# Fitting a nanobody to an arginine-rich site

How can one binder satisfy a surface that mixes many arginines with acidic, aromatic and small hydrophobic side chains? Charges need partners or water, while nonpolar groups need close packing. This is the problem posed by a flavin reductase-like domain-containing protein from Streptomycetaceae. All structures and outcomes here are computed predictions, with no measurements behind them.

Target sequence: MAARLPGEAPVSALPAPETSALPAPETTSPLDADAFRRTARAWSTGVALLTAADGEEVFAKTVSSLCTLSLDPPLVSVAVDRRSPLAAAVRRTGRYAVGVLAGPQEPLARRFAARGAGRALGRFPGVPLTPIATGAPVLTDCLGWFDCVLDAALGGGDHVLLVGQVAAAGGDGGEPLLYHAGRYRLLHPAAPPPSDPASASVPSHPLREPAHDPAHR

Starting nanobody: DVQLVESGGGLVQPGGSLRLSCAASGRTDDFALTGWFRQAPGKAREFVVAIFEDGTTYDAVSLEGRFTISRDNAKNTVYLQINSLRPEDTAVYYCASAILIINFDIDYERDYDYWGQGTLVTVSS

The predicted pose of the binder on its target:
């Protein structure tokens, strides 16, 4: 007699599945792919370079799917096509890195937008990749980067979601490269303060002069 | 309605060159990307090259730079120049356009909204 787990219903108590003949479905799609993509144009993202190694080969892929997922534990996630050689490399090695791209790095983003075959490390000119903590190749010359141990690889339709526990993070800072409505974008500079010569007035409270010791802040 | 019409296919000898055209009509102002795919007999359709709205290009590395894409905005036409043709380049060539490439999967055919009917290129063996 096989023991049941606590809380499981006996198999014989479950209702038999309904097997009645349903009408033949008409050939309709539940959602038009055009409707999905038109709606998705409203969502703005950053742009990142996903990198992994597998033996002597290095893989890089531009993505817009980076999510800063959790603080405790520190997790990020990123999606790639499940047939991607990069996805296979990450599953085998359990390591990846992701570098958030700055505005001047748009040419780099364009270079890696399609699936890439693995390449020897020296075949990445102008992309300085170096291991930091996990052994994954990290793009350190970027806005910010995460060096990750794979936590989970979750199915997401035609993509796989790679959840990574962040072992190290860093970056140079700067202005981001953005993606909106199928186009690369930059942050708009703040509008200059208005010039208003007619608004000069005595302040309603004294202005604080700079502190005699501003460095104590 | 958006329509894409390819032309310029035909029979060509190895080592030759060919220029394909993709004329777009209808509502094209929101195209993010226009690209070329090809399908050899008995094979899956594969990405060849694409051009972004701003004129920058991306090509499949396996094609060794033999395929060049360009655009003439005045004619609303995208061109594919194929050089140093080989018998393995024999395929139906498709023009496609997308209003958004999700996650930068520019080489995935399902991310393209509009497709031409294709033009056959035959490279004699």
């Amino acid at each position: 007699m096989a023991a049941r787990l606590p809380g499981e219903a006996p198999v014989s108590a479950l209702p038999a599945p309904e097997t009645s003949a349903l009408p033949a479905p008409e050939t309709t799609s539940p959602l038009d792919a055009d409707a999905f993509r038109r709606t998705a144009r409203a969502w703005s993202t950053g742009v990142a370079l996903l990198t992994a190694a597998d033996g002597e080969e290095v893989f890089a892929k531009t993505v817009s799917s980076l999510c800063t997922l959790s603080l405790d534990p520190p997790l990020v996630s990123v999606a790639v096509d499940r047939r991607s050689p990069l996805a296979a490399a990450v599953r085998r090695t359990g390591r990846y890195a992701v570098g958030v791209l700055a505005g001047p790095q748009e040419p780099l983003a364009r270079r890696f937008a399609a699936r890439g075959a693995g390449r020897a490390l020296g075949r990445f000119p102008g992309v300085p990749l170096t291991p930091i903590a996990t052994g994954a190749p990290v793009l350190t010359d970027c806005l910010g980067w995460f060096d990750c141990v794979l936590d989970a690889a979750l199915g997401g339709g035609d993509h796989v979601l790679l959840v990574g526990q962040v072992a190290a993070a860093g970056g140079d800072g700067g202005e981001p490269l953005l993606y909106h409505a199928g186009r690369y974008r930059l942050l708009h500079p703040a509008a200059p303060p208005p010039s208003d010569p007619a608004s000069a007035s005595v302040p309603s409270h004294p202005l604080r002069e700079p502190a005699h010791d501003p460095a104590h802040r | 309605d958006v329509q894409l019409v390819e032309s310029g296919g035909g029979l060509v000898q190895p080592g030759g060159s060919l220029r394909l055209s993709c004329a777009a009509s209808g509502r094209t102002d929101d195209f993010a990307l226009t690209g070329w795919f090809r399908q050899a007999p008995g094979k899956a359709r594969e990405f060849v090259v694409a051009i972004f709205e701003d004129g920058t290009t991306y090509d499949a590395v396996s094609l060794e730079g033999r395929f060049t894409i360009s655009r003439d905005n005045a004619k609303n036409t995208v061109y594919l120049q194929i050089n140093s043709l080989r018998p393995e380049d024999t395929a139906v060539y498709y023009c496609a356009s997308a209003i958004l490439i999700i996650n930068f999967d520019i080489d995935y055919e399902r991310d393209y909204d509009y497709w031409g009917q294709g033009t056959l290129v035959t490279v004699s063996s």

Numbering is sequential along each chain, with no antibody scheme. Each variant edits the running best, initially the starting nanobody, and is compared with it.

## 1. D107W

Q: Binder Asp107, in CDR3, touches target Ala114 and forms a salt bridge and hydrogen bond with Arg115. What happens with tryptophan?

A: The variant ranks worse. It has no reliable modelled placement, but losing the charge pair is a plausible cause.

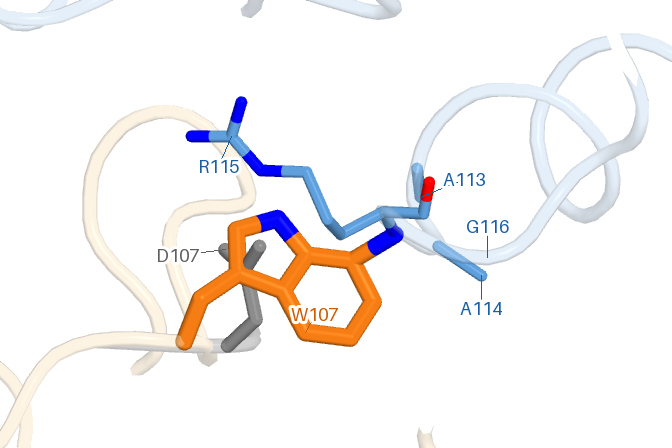
D107W near target Ala114 and Arg115, with the old side chain gray, the new orange and target residues blue. Dashes in these pictures mark polar contacts in a single prediction; the discussion ignores those that don't recur across predictions.

## 2. D105Q

Q: Binder Asp105, in CDR3, pairs with target Lys61 and hydrogen-bonds to His159. How does glutamine fare?

A: It is predicted to be damaging, and its contacts are uncertain. Glutamine can hydrogen-bond but is neutral, suggesting that the charge matters.

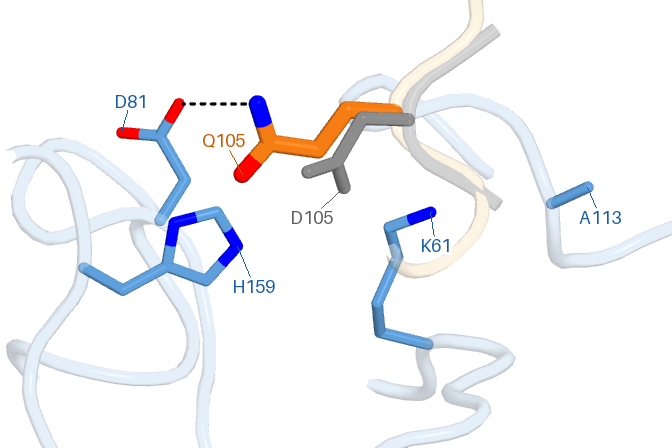
D105Q near target Lys61 and His159.

## 3. F52Q

Q: Binder Phe52, in CDR2, rests against target Arg110. What does glutamine do here?

A: It ranks about the same and is not kept. Gln52 hydrogen-bonds to the backbone of target Gly182, perhaps offsetting lost packing and the loss of binder Asp54's salt bridge.

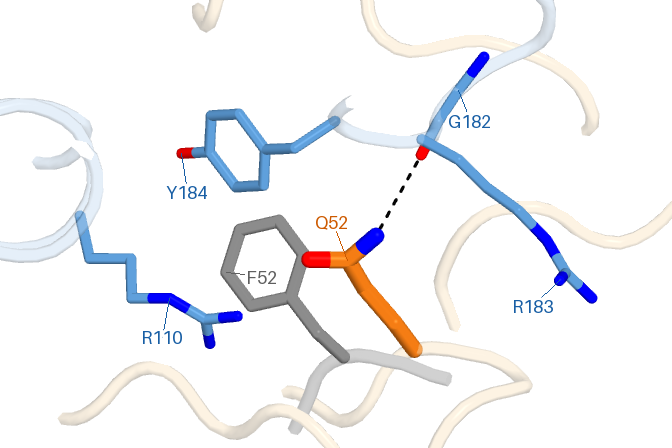
F52Q near target Arg110 and Gly182.

## 4. D54Y

Q: Binder Asp54, in CDR2, pairs with target Arg110 but lies near like-charged Glu106. How does tyrosine compare?

A: It is predicted to be tolerated, and Asp54 stays. Tyr54 lies against target Arg183; new packing and reduced repulsion may balance the lost attraction.

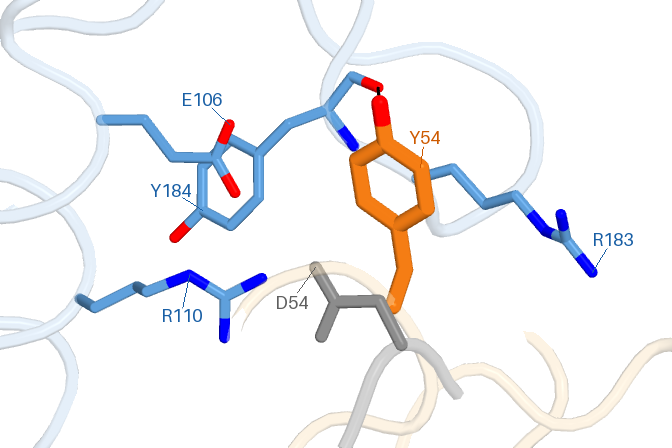
D54Y near target Glu106, Arg110 and Arg183.

## 5. Y112R

Q: Binder Tyr112, in CDR3, only grazes target Arg37. What follows from substituting arginine?

A: The result is a poorer predicted binder, with no dependable pose. Added positive charge may be repelled by this arginine-bearing target helix.

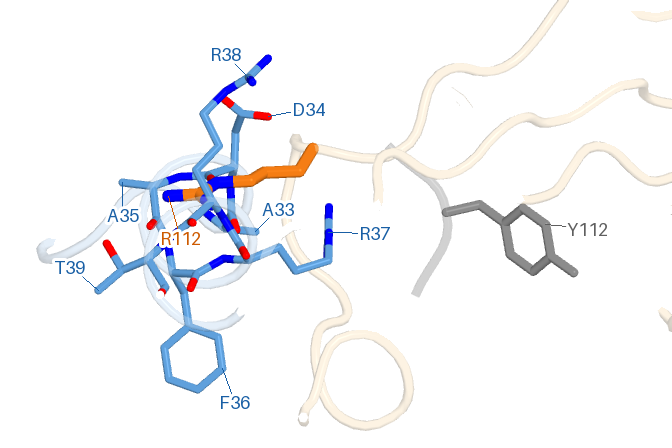
Y112R, overlaid on the earlier pose, near target Arg37 and Arg38.

## 6. I101V

Q: Binder Ile101, in CDR3, hydrogen-bonds through its backbone to target Tyr179. Does shortening it to valine matter?

A: The ranking is essentially unchanged, so Ile101 remains. The backbone bond persists, and the removed methyl group probably contributes little.

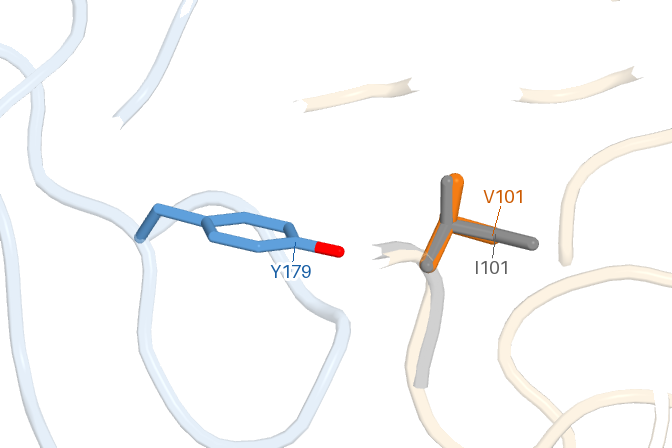
I101V beside target Tyr179.

## 7. L100F

Q: Binder Leu100, in CDR3, nestles against target Ala40, Arg41 and Tyr179. What does phenylalanine change?

A: The edit is predicted to be tolerated but is not adopted. The ring keeps those contacts and reaches target Ala181 and Gly182, apparently fitting without net benefit.

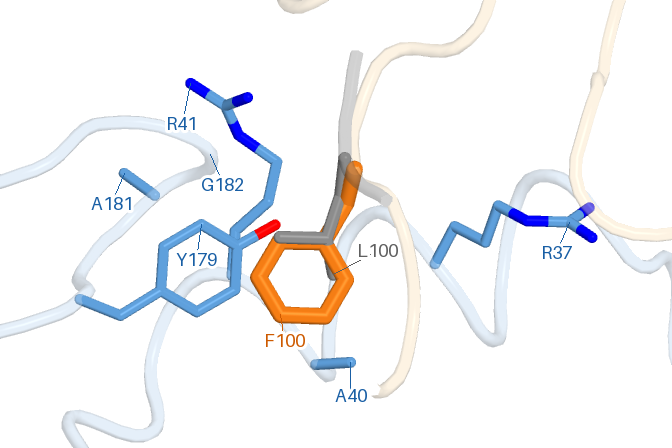
L100F near target Arg41, Tyr179 and Gly182.

## 8. I106W

Q: Binder Ile106, in CDR3, sits against target Ala113 and Ala114. How does tryptophan fare?

A: It ranks worse and cannot be placed confidently. The indole may be too bulky for a spot so close to the target's backbone.

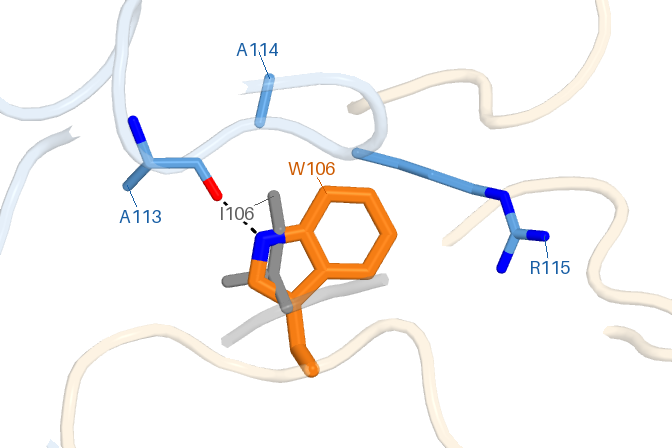
I106W near target Ala113 and Ala114.

## 9. I101T/F104Y

Q: Binder Ile101's backbone bonds to target Tyr179. Binder Phe104, also in CDR3, packs among target Val47, Thr62, Val63, Ser64, Ala113, Tyr179 and Tyr184. What if threonine and tyrosine bring hydroxyls to both positions?

A: The pair is predicted to be advantageous and becomes the running best. Thr101 adds a side-chain hydrogen bond to target Tyr179. Tyr104 retains a backbone bond to target Lys61 but loses the ring's packing, while CDR1 gains contacts with target Arg38 and Arg41. The interface seems to resettle, and neither edit can be credited alone.

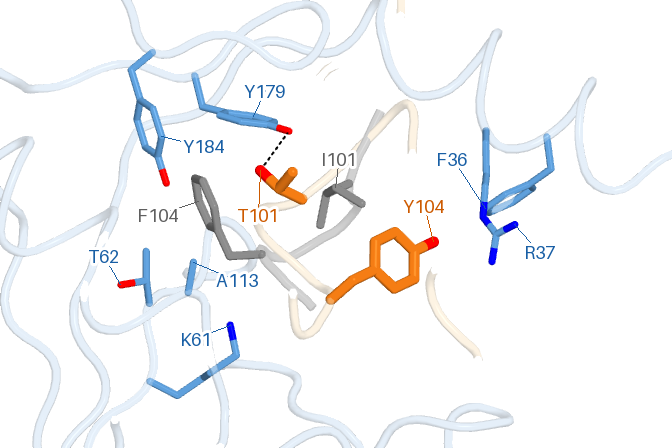
I101T/F104Y near target Lys61, Tyr179 and Tyr184.

## 10. D54L

Q: Binder Asp54 still pairs with target Arg110, close to Glu106. What does leucine do?

A: This variant ranks far worse. Leu54 finds no consistent target contact. The lost salt bridge alone seems insufficient explanation, since tyrosine is tolerated in the starting design; leucine may lack compensating packing, or the resettled interface may depend more on aspartate.

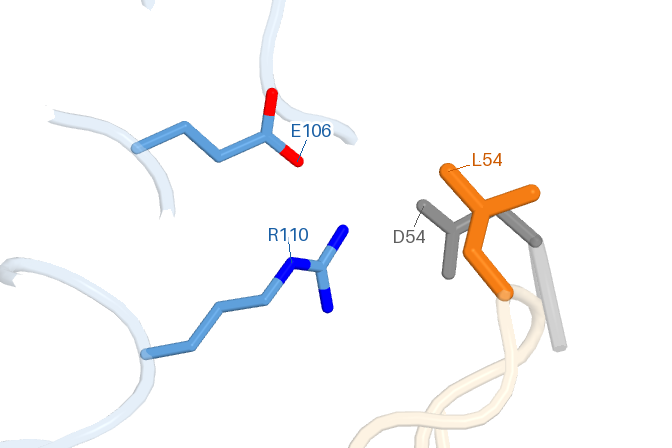
D54L near target Glu106 and Arg110.

## 11. L100K

Q: Binder Leu100 now leans on target Arg37 and Arg41. How does lysine compare?

A: It gives a poorer predicted binder. Lys100 only brushes target Arg41, Tyr179 and Gly182. Leucine and phenylalanine can pack along arginine, whereas lysine probably meets repulsion.

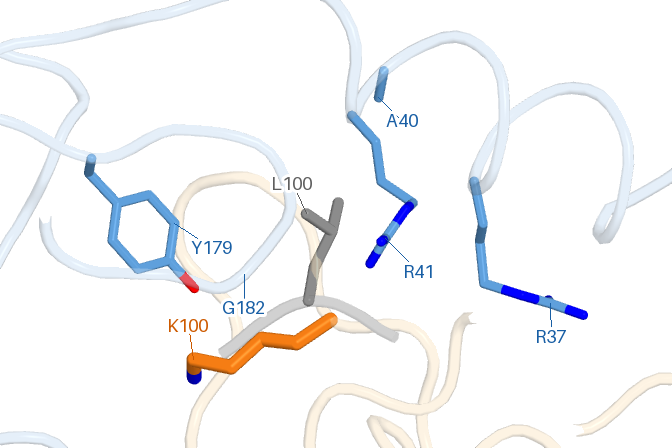
L100K near target Arg37, Arg41 and Tyr179.

## 12. T101G

Q: Binder Thr101 bonds to target Tyr179 through both backbone and hydroxyl. What happens with glycine?

A: The edit is predicted to be damaging. Of these bonds, only the backbone one survives. Isoleucine and valine also lack the hydroxyl, but glycine may additionally loosen the loop by removing the branched side chain.

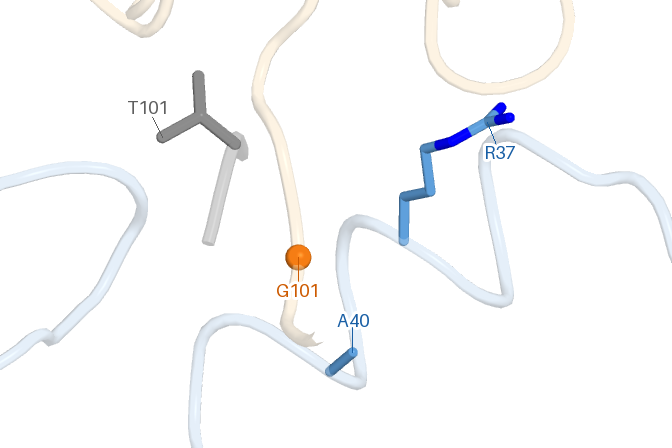
T101G near target Arg37 and Ala40, with the old binder overlaid on the new pose.

## 13. Y104G/R110Y

Q: Binder Tyr104's backbone bonds to target Lys61. The binder's own Arg110, in CDR3, pairs with target Asp81 near Arg83. What follows from glycine and tyrosine, respectively?

A: The variant is a far poorer predicted binder, without a trustworthy pose. Greater loop flexibility, the lost charge pair or both could be responsible.

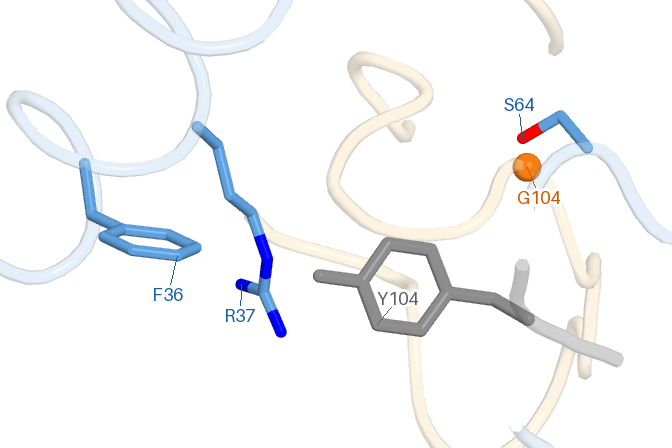
Y104G, overlaid on the earlier pose, near target Phe36, Arg37 and Ser64.

## 14. T56V/N103I

Q: Binder Thr56, in CDR2, touches target Arg110, while binder Asn103, in CDR3, hydrogen-bonds with target Ser64 and His159. What if both become hydrophobic?

A: Together they rank worse. Val56 keeps its contact, and Ile103 packs among target Val47, Thr62, Ser64, Tyr179 and Tyr184, with a backbone bond to Ser64. That packing may not repay the loss of asparagine's polar contacts, though either edit could be at fault.

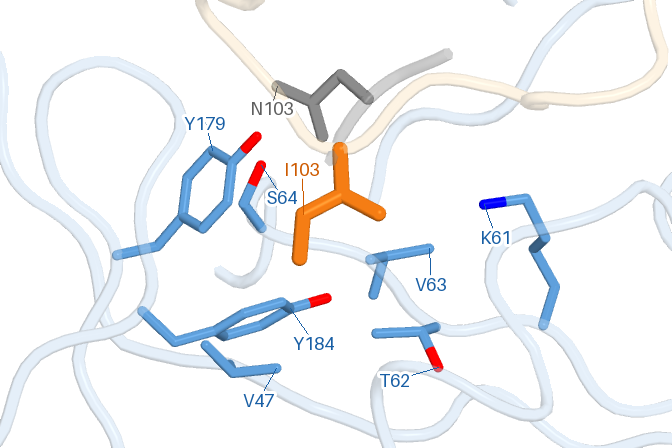
N103I near target Val47, Ser64 and Tyr179.

## 15. D30E

Q: Binder Asp30, in CDR1, forms a salt bridge with target Arg38 and meets Arg41 through packing and a backbone hydrogen bond. What does glutamate's extra methylene change?

A: The variant is a better predicted binder and becomes the running best. Glu30 keeps those contacts, binder Phe31's backbone gains a bond to target Arg183, and binder Glu53 switches its salt bridge from target Arg183 to Arg110. The longer reach may let neighbouring residues settle more favorably.

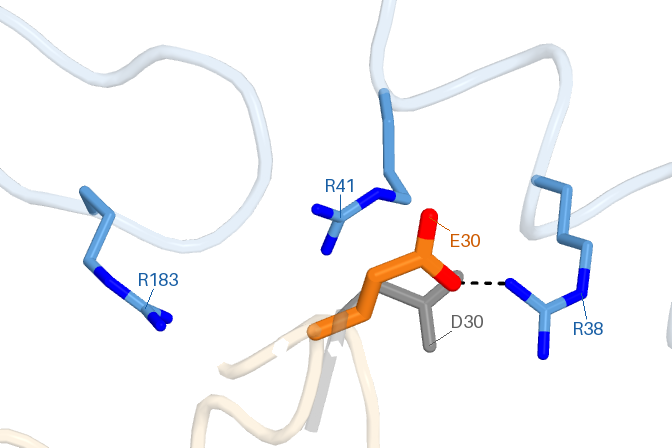
D30E near target Arg38, Arg41 and Arg183.

## The final design

The overall best carries D30E/I101T/F104Y and ranks far better than the start, with moderate confidence in its predicted interface.

Final sequence: DVQLVESGGGLVQPGGSLRLSCAASGRTDEFALTGWFRQAPGKAREFVVAIFEDGTTYDAVSLEGRFTISRDNAKNTVYLQINSLRPEDTAVYYCASAILTINYDIDYERDYDYWGQGTLVTVSS

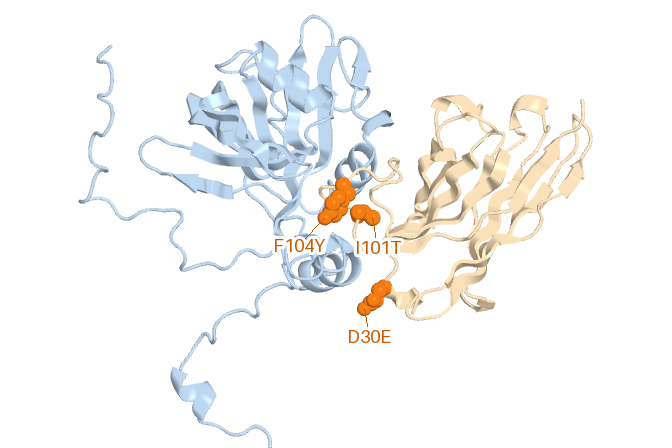
The final complex, with the target pale blue, the binder pale orange and the edited side chains as orange spheres.

## What this target wants

The predictions favor an interface carried by CDR3, with acids facing the target's bases: binder Asp105 and Asp107 at target Lys61 and Arg115, supported by binder Glu30 at target Arg38 and binder Asp54 at target Arg110.

On the binder, they favor a hydrophobe at 100, a branched residue at 101, an aromatic at 104 (best as Thr101 with Tyr104) and modest bulk at 106. Support for keeping binder Thr56, Asn103 and Arg110 comes only from paired edits.

They disfavor positive charge at binder positions 100 and 112, removing the acids at 105 and 107, leucine at 54, and glycine at 101 and possibly 104. Extra packing alone does not ensure better predicted binding.